Designing a minibinder for an F420-dependent PPOX class oxidoreductase

How can a small protein grip a surface that mixes aromatic rings, polar strand residues and charges of both signs? It has to cover the greasy parts while giving new partners to the polar groups it takes out of water. That is the problem a 63-residue minibinder faces on this target, a TIGR03618 family F420-dependent PPOX class oxidoreductase from Actinomycetes. All structures and effects on binding here are computed guesses, presumably reasonable but not measured.

Target sequence: MSQEYAPEASPPPRSLSDDELSQLLSGQRFGALATNKSSGHPHMSTVQYTWDPRQRVVRISTMAERLKVRQLHKDPRGALYVASDDFASYAVAEGEAELSPVTTDPGDEVGLELLAMQQHVDDPTTFLRQMADDRRLVIRLRVSQLYGTALSKPAG

Starting binder: MIRIRFYPEKNNVRIRIYPDGASFEEVMRILQELYKRYPNFIDVEQMDDGYYEAIILKKSLRR

Here is the predicted structure of the unmutated complex.
């Protein structure tokens, strides 16, 4: 029986559990959103997001005229990639996006949703007015699958 | 070298961050530092041509 020569191999990455993936999403605030271009290539952009682990929804505030909004209108499939601070682990939230209406009047349902995404706002009236002035909406990525891995620690 | 520009508006400051060849990690560290420093640093988004935009909300003006 001959023994095959192989160089030293790194340990394989560890798959993260659903709870670990959800916790990673909860602990971060920036990620890369993938949306679909008409060409079939992905469009990638960095976004700030919130994660609702009970409803399993990623929410993203954006202006209605952004390219990602037009792309999600045509094809609602999307994915959010989020890495840990040291980039040793990552989570991907895959799902289909719903696009809210644009907030137009301070205190409308969309404006209140945008406000609820914040941990704290000193002046909600000014916040709501700014969101309407920006013509913002909420991307609601309804997550159907979480996946991701962590690098294994070296032996020792 | 990362460039950060501030654009005052009526009730906020709009921030534009130009990576100028900085790595993704370097840009992410700057965003995290800004998020920690400014309580209402919100709506971070990368634009189609690669720069980042965000706003810092100001407190209500007192009269």
């Amino acid at each position: 029986m001959s023994q095959e020569y192989a160089p030293e191999a790194s340990p394989p990455p560890r798959s993260l559990s659903d709870d670990e993936l959800s916790q990673l999403l909860s602990g971060q605030r920036f990620g890369a959103l993938a949306t679909n271009k008409s060409s079939g290539h992905p469009h990638m952009s960095t976004v700030q997001y919130t994660w609702d682990p009970r409803q399993r929804v990623v929410r993203i505030s954006t202006m209605a005229e952004r390219l990602k909004v037009r792309q999600l209108h045509k094809d609602p499939r999307g994915a959010l990639y989020v890495a840990s601070d040291d980039f040793a682990s990552y989570a991907v939230a895959e799902g289909e996006a719903e696009l809210s209406p644009v907030t137009t009047d301070p205190g409308d349902e969309v404006g209140l949703e945008l406000l609820a995404m914040q941990q704290h706002v000193d002046d909600p009236t000014t916040f709501l007015r700014q969101m309407a002035d920006d013509r913002r909406l909420v991307i609601r990525l309804r997550v159907s699958q979480l996946y991701g891995t962590a690098l294994s620690k070296p032996a020792g | 070298m990362i460039r950060i520009r501030f654009y005052p508006e009526k009730n906020n400051v709009r921030i534009r961050i130009y990576p100028d060849g900085a790595s993704f990690e370097e840009v992410m560290r700057i965003l995290q530092e800004l998020y920690k420093r400014y309580p209402n640093f919100i709506d971070v988004e990368q634009m189609d041509d690669g720069y980042y935009e965000a706003i810092i909300l100001k407190k209500s003006l007192r009269r």

In the starting model, the binder's third strand pairs with target T46 and Q48, and its first helix covers target F30 and F87. Mutations always refer to the binder. Each candidate is made from, and compared with, the parent, meaning the best design so far.

1. Q: Binder V44, on the third strand, rests against target F30 and hydrogen-bonds through its backbone to target Q48. Would you keep V44A or drop it? A: Drop it; predicted binding suffers. The candidate has no reliable placement on the target. Alanine may give up nonpolar contact that this parent needs.

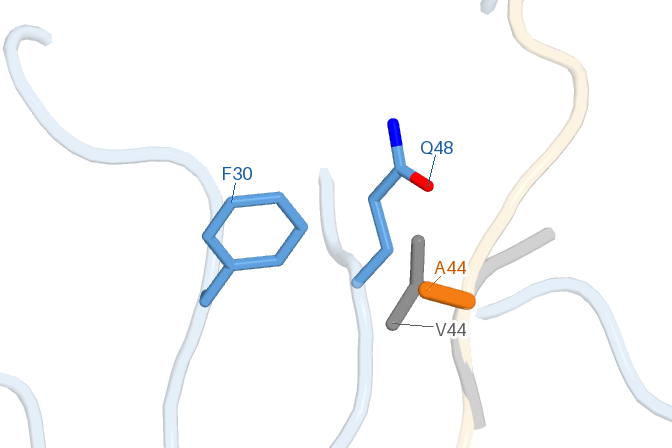
V44A is overlaid on the parent's pose near target F30 and Q48, with the old side chain gray, the new one orange and target residues blue. Each close-up shows one of several predicted models, with close polar atoms joined by dashes; the text goes by what most predictions agree on, which may be fewer bonds.

2. Q: Binder N40 sits in a loop, just brushing target H120, V121 and D122. Does N40V damage binding? A: It does, in the prediction, and the parent stays. No dependable pose emerges, and such faint original contacts do not explain the loss.

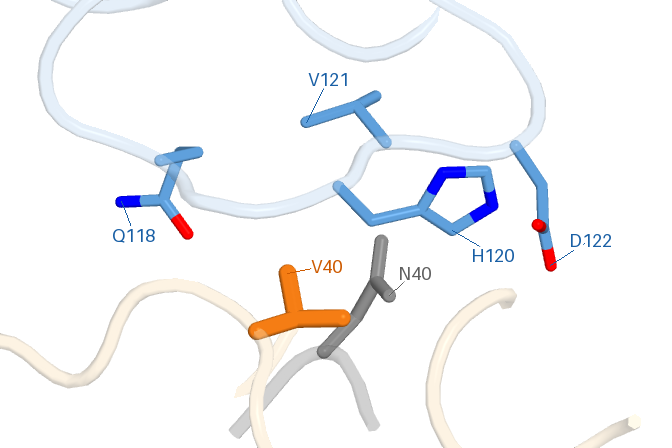
N40V is shown with target Q118, H120, V121 and D122.

3. Q: Binder I42, on the third strand, lies against target F127. By your best estimate, does I42E strengthen, weaken or preserve binding? A: It weakens it greatly, by this estimate, and is dropped. The binder's position becomes uncertain. A carboxylate is probably a poor substitute for hydrocarbon beside an aromatic ring.

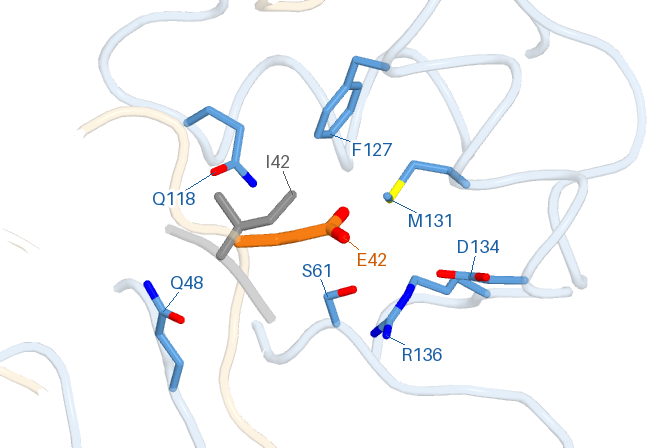
I42E is overlaid on the parent's pose among target Q118, F127, M131, D134 and R136.

4. Q: Is binding worse or better with I42V, which shortens the same side chain facing target F127? A: Far worse, as modelled, so the parent stays. Again there is no trustworthy pose. Valine keeps the greasy, branched character, which suggests that reach matters here too.

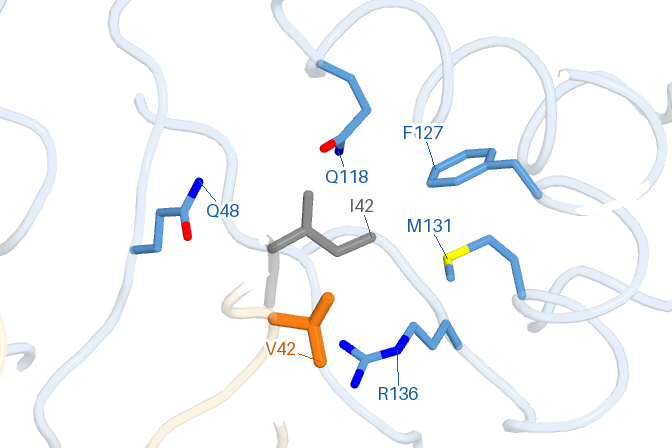
I42V appears beside target Q48, Q118, F127, M131 and R136.

5. Q: Binder V44 meets target F30 and Q48, while binder S60, in a loop, has no lasting partner. What is the expected effect of V44N+S60Y? A: It is expected to diminish binding sharply, and is discarded. The complex cannot be modelled with confidence. A polar amide may suit target F30 poorly, but either mutation could be responsible.

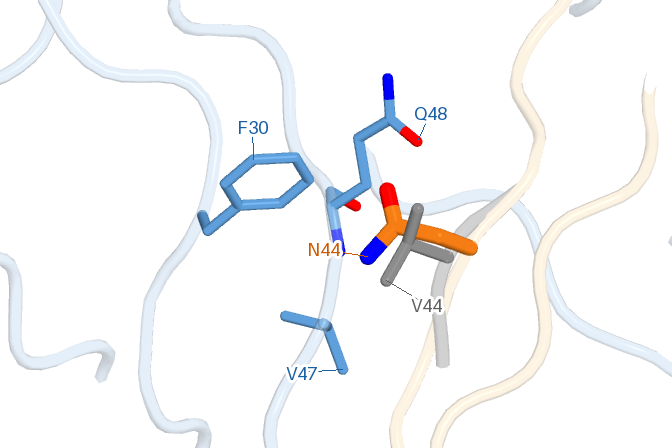
V44N is laid onto the parent's pose with target F30, V47 and Q48.

6. Q: Binder R14, on the second strand, grazes target Q130 and D134. Binder Y52, on the fourth, touches and hydrogen-bonds to target T46. Does R14E+Y52F raise, lower or preserve binding? A: It lowers predicted binding and is set aside, with no clear pose. Placing an acid near target D134 and removing the tyrosine hydroxyl are both plausible costs.

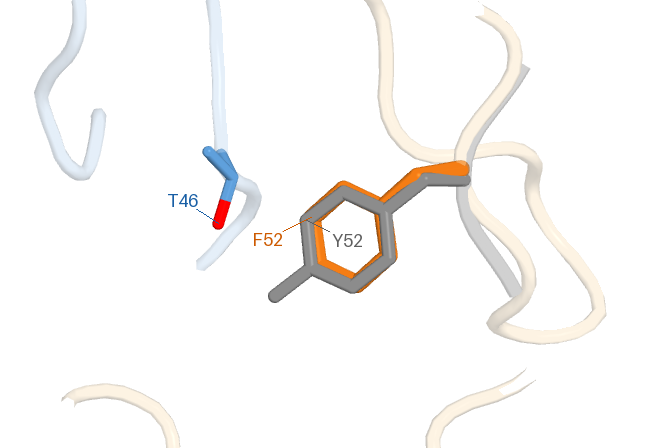
Y52F is shown next to target T46.

7. Q: Binder N12, on the second strand, hardly reaches target Q130. Would you keep N12A or drop it? A: Keep it; predicted binding improves, and this becomes the parent. A12 now nestles against target Q130, and binder E9 gains a hydrogen bond to that glutamine, although binder E25 leaves target F87. The small methyl group probably allows a closer fit.

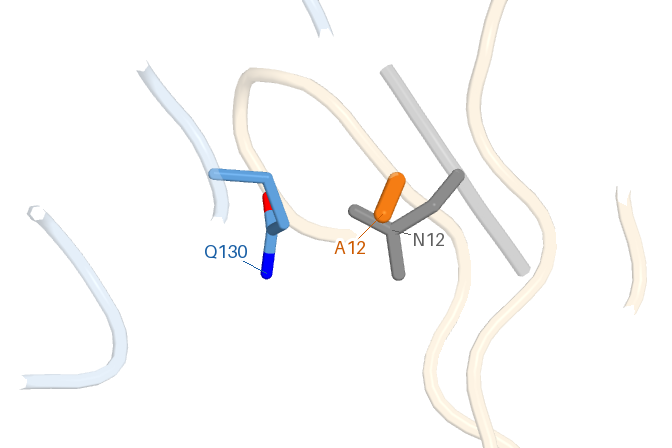
N12A is shown next to target Q130.

8. Q: Binder Y35, in the first helix, leans on and hydrogen-bonds to target R29. Binder Q46, on the third strand, touches target S45 and T46, bonding to the latter through both backbone and side chain. Does Y35F+Q46D damage binding? A: It does; computed binding suffers, and the pair is dropped. F35 contacts target R29 and F30, and D46 keeps its packing and backbone pairing, but both lose their side-chain hydrogen bonds. Phenylalanine lacks the hydroxyl, and aspartate is probably too short.

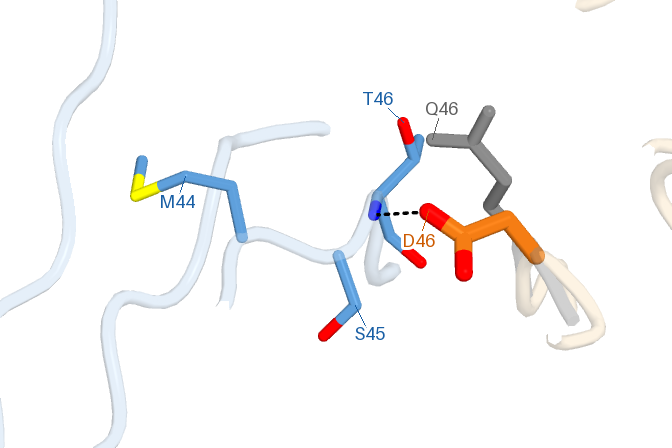
Q46D appears with target M44, S45 and T46.

9. Q: Binder V44 still touches target F30 and pairs with target Q48. Would you estimate that V44W strengthens, weakens or preserves binding? A: It weakens it, by this estimate, and the parent stands. W44 contacts target F30 and T46, but the backbone hydrogen bonds from binder positions 43 and 44 to target Q48 vanish. The bulky ring seems to pry the strands apart.

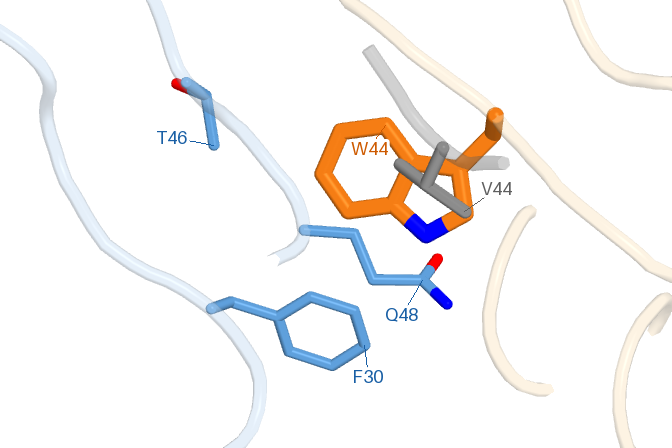
V44W is shown among target F30, T46 and Q48.

10. Q: Binder M28, in the first helix, lies on target F30. Is binding worse or better with M28I? A: Neither; predicted binding is about the same, and methionine stays. I28 touches target F30 and F87, and binder E25 regains target F87, while binder Y35 loses its hydrogen bond to target R29. Either nonpolar side chain appears to serve.

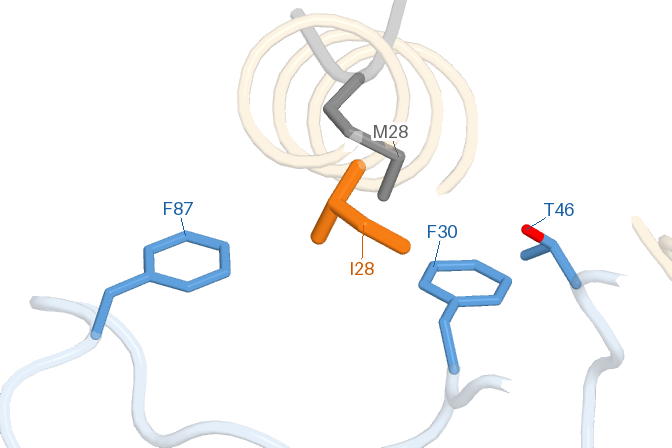
M28I appears beside target F30, T46 and F87.

11. Q: Binder Q46 touches target S45 and bonds to target T46, and its strand neighbor M47 rests on target R66. What is the expected effect of Q46E+M47A? A: It is expected to enhance binding, and becomes the parent. E46 keeps the glutamine's contacts and adds a backbone hydrogen bond to target K68. A47 only skims target R66, and binder Y35 loses its bond to target R29. Glutamate plausibly combines glutamine's reach with a charge suited to this basic patch, though trimming methionine may also contribute.

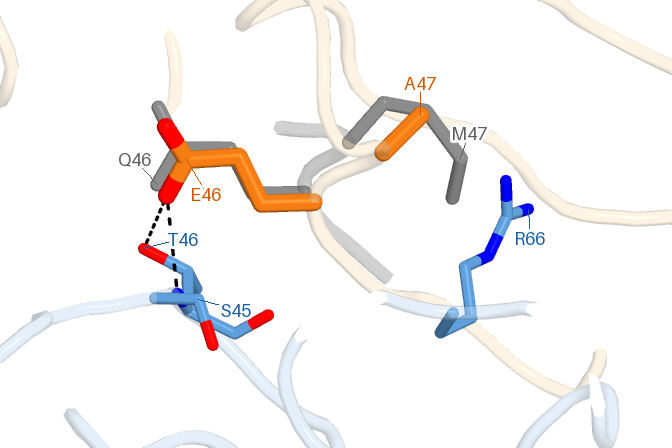
Q46E+M47A is shown with target S45, T46 and R66.

12. Q: Binder E25, in the first helix, now has no steady partner, while binder V44 meets target F30 and Q48. Does E25R+V44A raise, lower or preserve binding? A: It raises predicted binding, and both mutations carry forward. R25 makes no lasting contact, and A44 leaves target F30 but stays paired with target Q48. The backbone of binder I42 gains hydrogen bonds to target Q48 and Q118. Binder D43 loses those to target Q48 and S61, and binder Y52 its bond to target T46. The strand seems to settle differently. Since V44A alone is unfavorable in candidate 1, its effect probably depends on R25 or the intervening mutations.

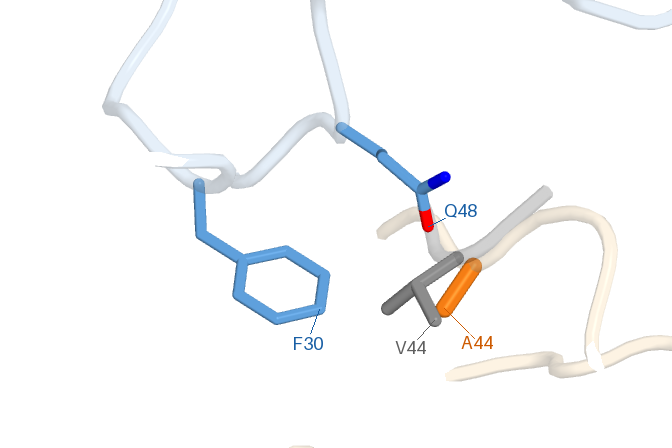
V44A is shown beside target F30 and Q48.

13. Q: Binder R14 now forms a salt bridge with target D134, close to target R136. Binder I55, on the fourth strand, grazes both and target Q130. Would you keep R14K+I55P or drop it? A: Drop it; modelled binding suffers badly. K14 retains the bridge and P55 touches target Q130, but among other shifts binder D43 loses its salt bridge to target R136. Proline, lacking a backbone NH, may distort the sheet, though its effect is not isolated.

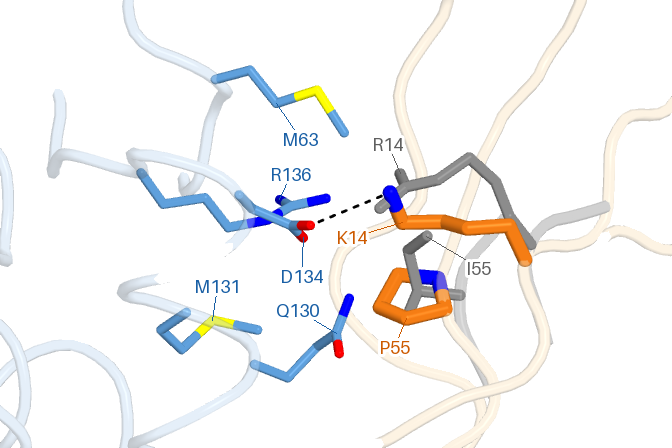
R14K+I55P appears among target M63, Q130, M131, D134 and R136.

14. Q: Binder N11, in a loop, touches target T126, and binder L31, in the first helix, touches target F30. Does N11D+L31F damage binding? A: It does, by prediction, and the parent stays. Both contacts persist, but D11 sits near the like charge of target D133. Despite some gains elsewhere, binder Q32 leaves target F30 and binder I42 loses its backbone bonds to the target. Charge repulsion or crowding by the new ring could be the cause.

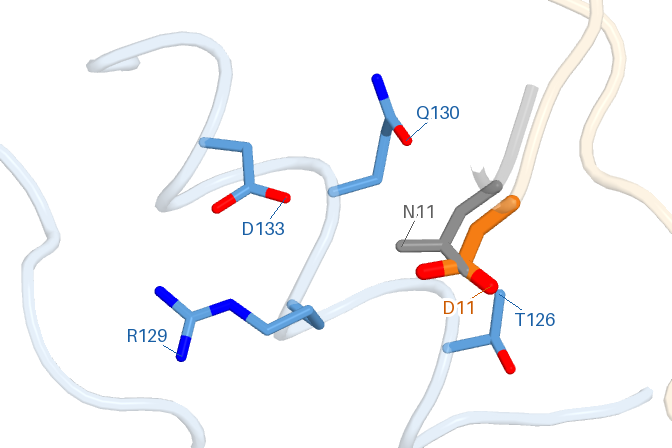
N11D is shown with target T126, R129, Q130 and D133.

15. Q: Binder helix residues L31 and Q32 both lie against target F30. What is your best estimate for L31F+Q32R: stronger, weaker or preserved binding? A: Much weaker, by this estimate, so it is dropped. F31 stays on target F30, while R32 leaves it and scarcely reaches target D85. New contacts with target T46, F87 and Q130 apparently fail to compensate. Both candidates containing L31F fare poorly, but neither tests it alone.

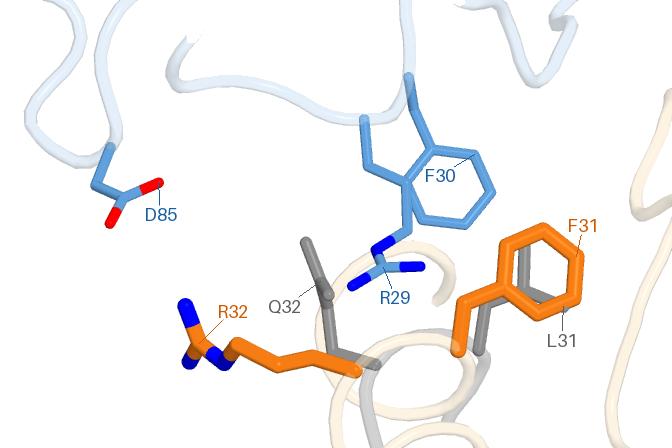
L31F+Q32R appears beside target R29, F30 and D85.

16. Q: Binder A12 touches target Q130. Binder I42 sits against target Q118 and F127, its backbone bonded to target Q48 and Q118. Is binding worse or better with A12L+I42Y? A: Far worse, as computed, and the parent remains. L12 still meets target Q130, but binder E9 loses its hydrogen bond there. Y42 contacts target Q118, V121 and F127 and bonds to the backbone of target H120, giving up its own backbone bonds. Either larger residue may displace the binder.

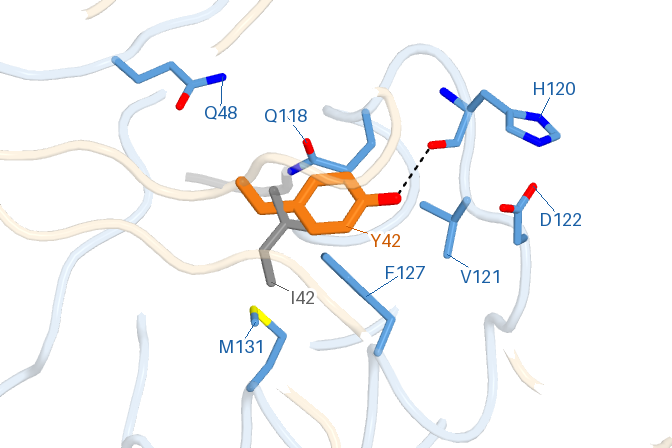
I42Y is shown among target Q48, Q118, H120, V121 and F127.

17. Q: Binder F41, in a loop, lies against target F30, and binder E53, on the fourth strand, forms a salt bridge with target R66. What effect is expected from F41D+E53G? A: It is expected to diminish binding greatly, and is rejected. D41 only brushes target Q118 and V121, and G53 has no stable contact. Losing both an aromatic contact and a charge pair probably explains this, and glycine may also loosen the strand.

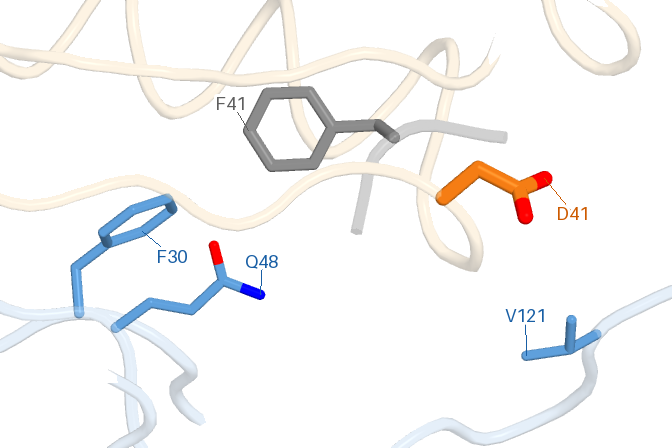
F41D appears with target F30, Q48 and V121.

18. Q: Binder A44 holds target Q48 through backbone hydrogen bonds. Does A44Y raise, lower or preserve binding? A: It lowers predicted binding steeply, so alanine stays. Y44 presses on target F30, T46 and Q48, but neither its backbone nor that of binder I42 still bonds to target Q48. As with tryptophan, a large ring seems to obstruct strand pairing.

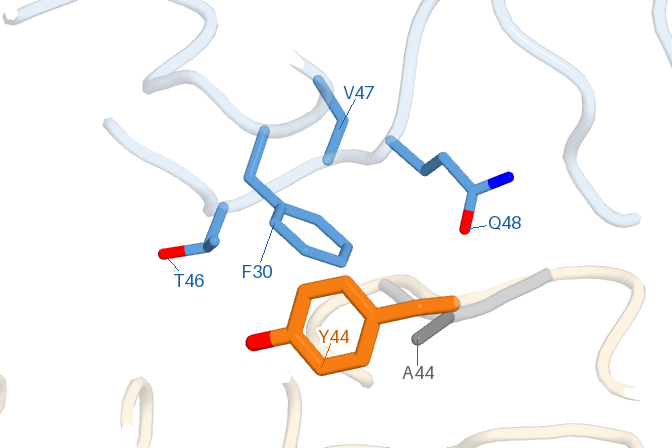
A44Y is shown with target F30, T46, V47 and Q48.

19. Q: Binder R14 forms a salt bridge with target D134, and binder D43, on the third strand, forms one with target R136. Would you keep R14F+D43E or drop it? A: Drop it; predicted binding suffers. E43 keeps its bridge, and binder E45 gains one to target R136. However, F14 trades the charge pair for contact with target Q130, and binder E9 loses its hydrogen bond there. Those losses may outweigh the gain, though the longer acid could also matter.

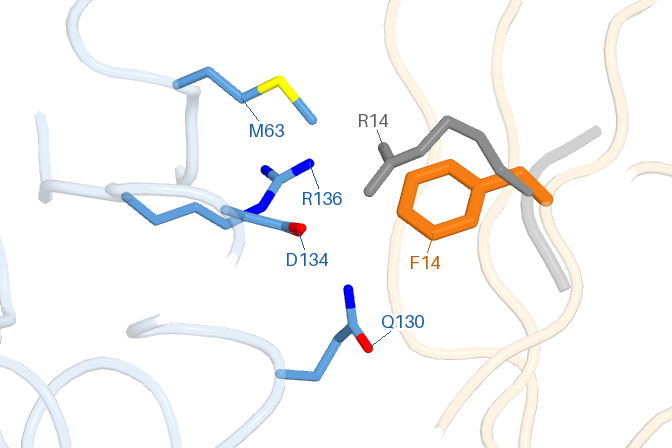
R14F appears among target M63, Q130, D134 and R136.

The best design overall is candidate 12, which carries N12A+E25R+V44A+Q46E+M47A. It is predicted to bind far better than the starting binder, and its interface is modelled with confidence.

Final binder: MIRIRFYPEKNAVRIRIYPDGASFREVMRILQELYKRYPNFIDAEEADDGYYEAIILKKSLRR

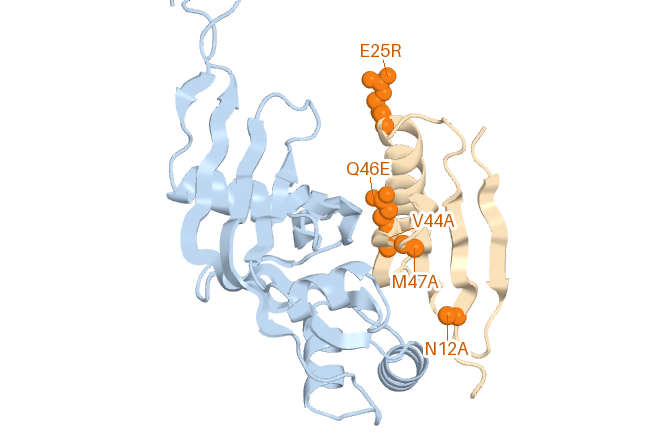
The whole final complex is shown with the target pale blue, the binder pale orange and side chains that differ from the start as orange spheres.

What does this target want from a binder? The predictions favor a strand whose backbone, at binder positions 44 and 46, pairs closely with target Q48 and T46. Position 44 suits a small nonpolar residue, valine in the starting design or alanine alongside the other retained mutations. Position 42 favors isoleucine against target F127, and position 46 a polar side chain as long as glutamate or glutamine. Alanine at position 12 fits against target Q130.

Around this strand, the favored design covers target F30 with binder M28, L31, Q32 and F41, and isoleucine is tolerated at 28. It also matches charges: binder D43 with target R136, binder E45 with target R66 and K68, binder E53 with target R66, and binder R14 with target D134. Most of these roles are inferred from modelled contacts and paired mutations, so they are less certain.

The predictions argue against large rings at binder position 44, a shorter or acidic residue at 42, and valine at 40. More tentatively, they disfavor proline or glycine in the fourth strand, new acids near target D133 and D134, and disturbing the packing around target F30. Extra side-chain contact appears to be a poor trade when it costs backbone pairing.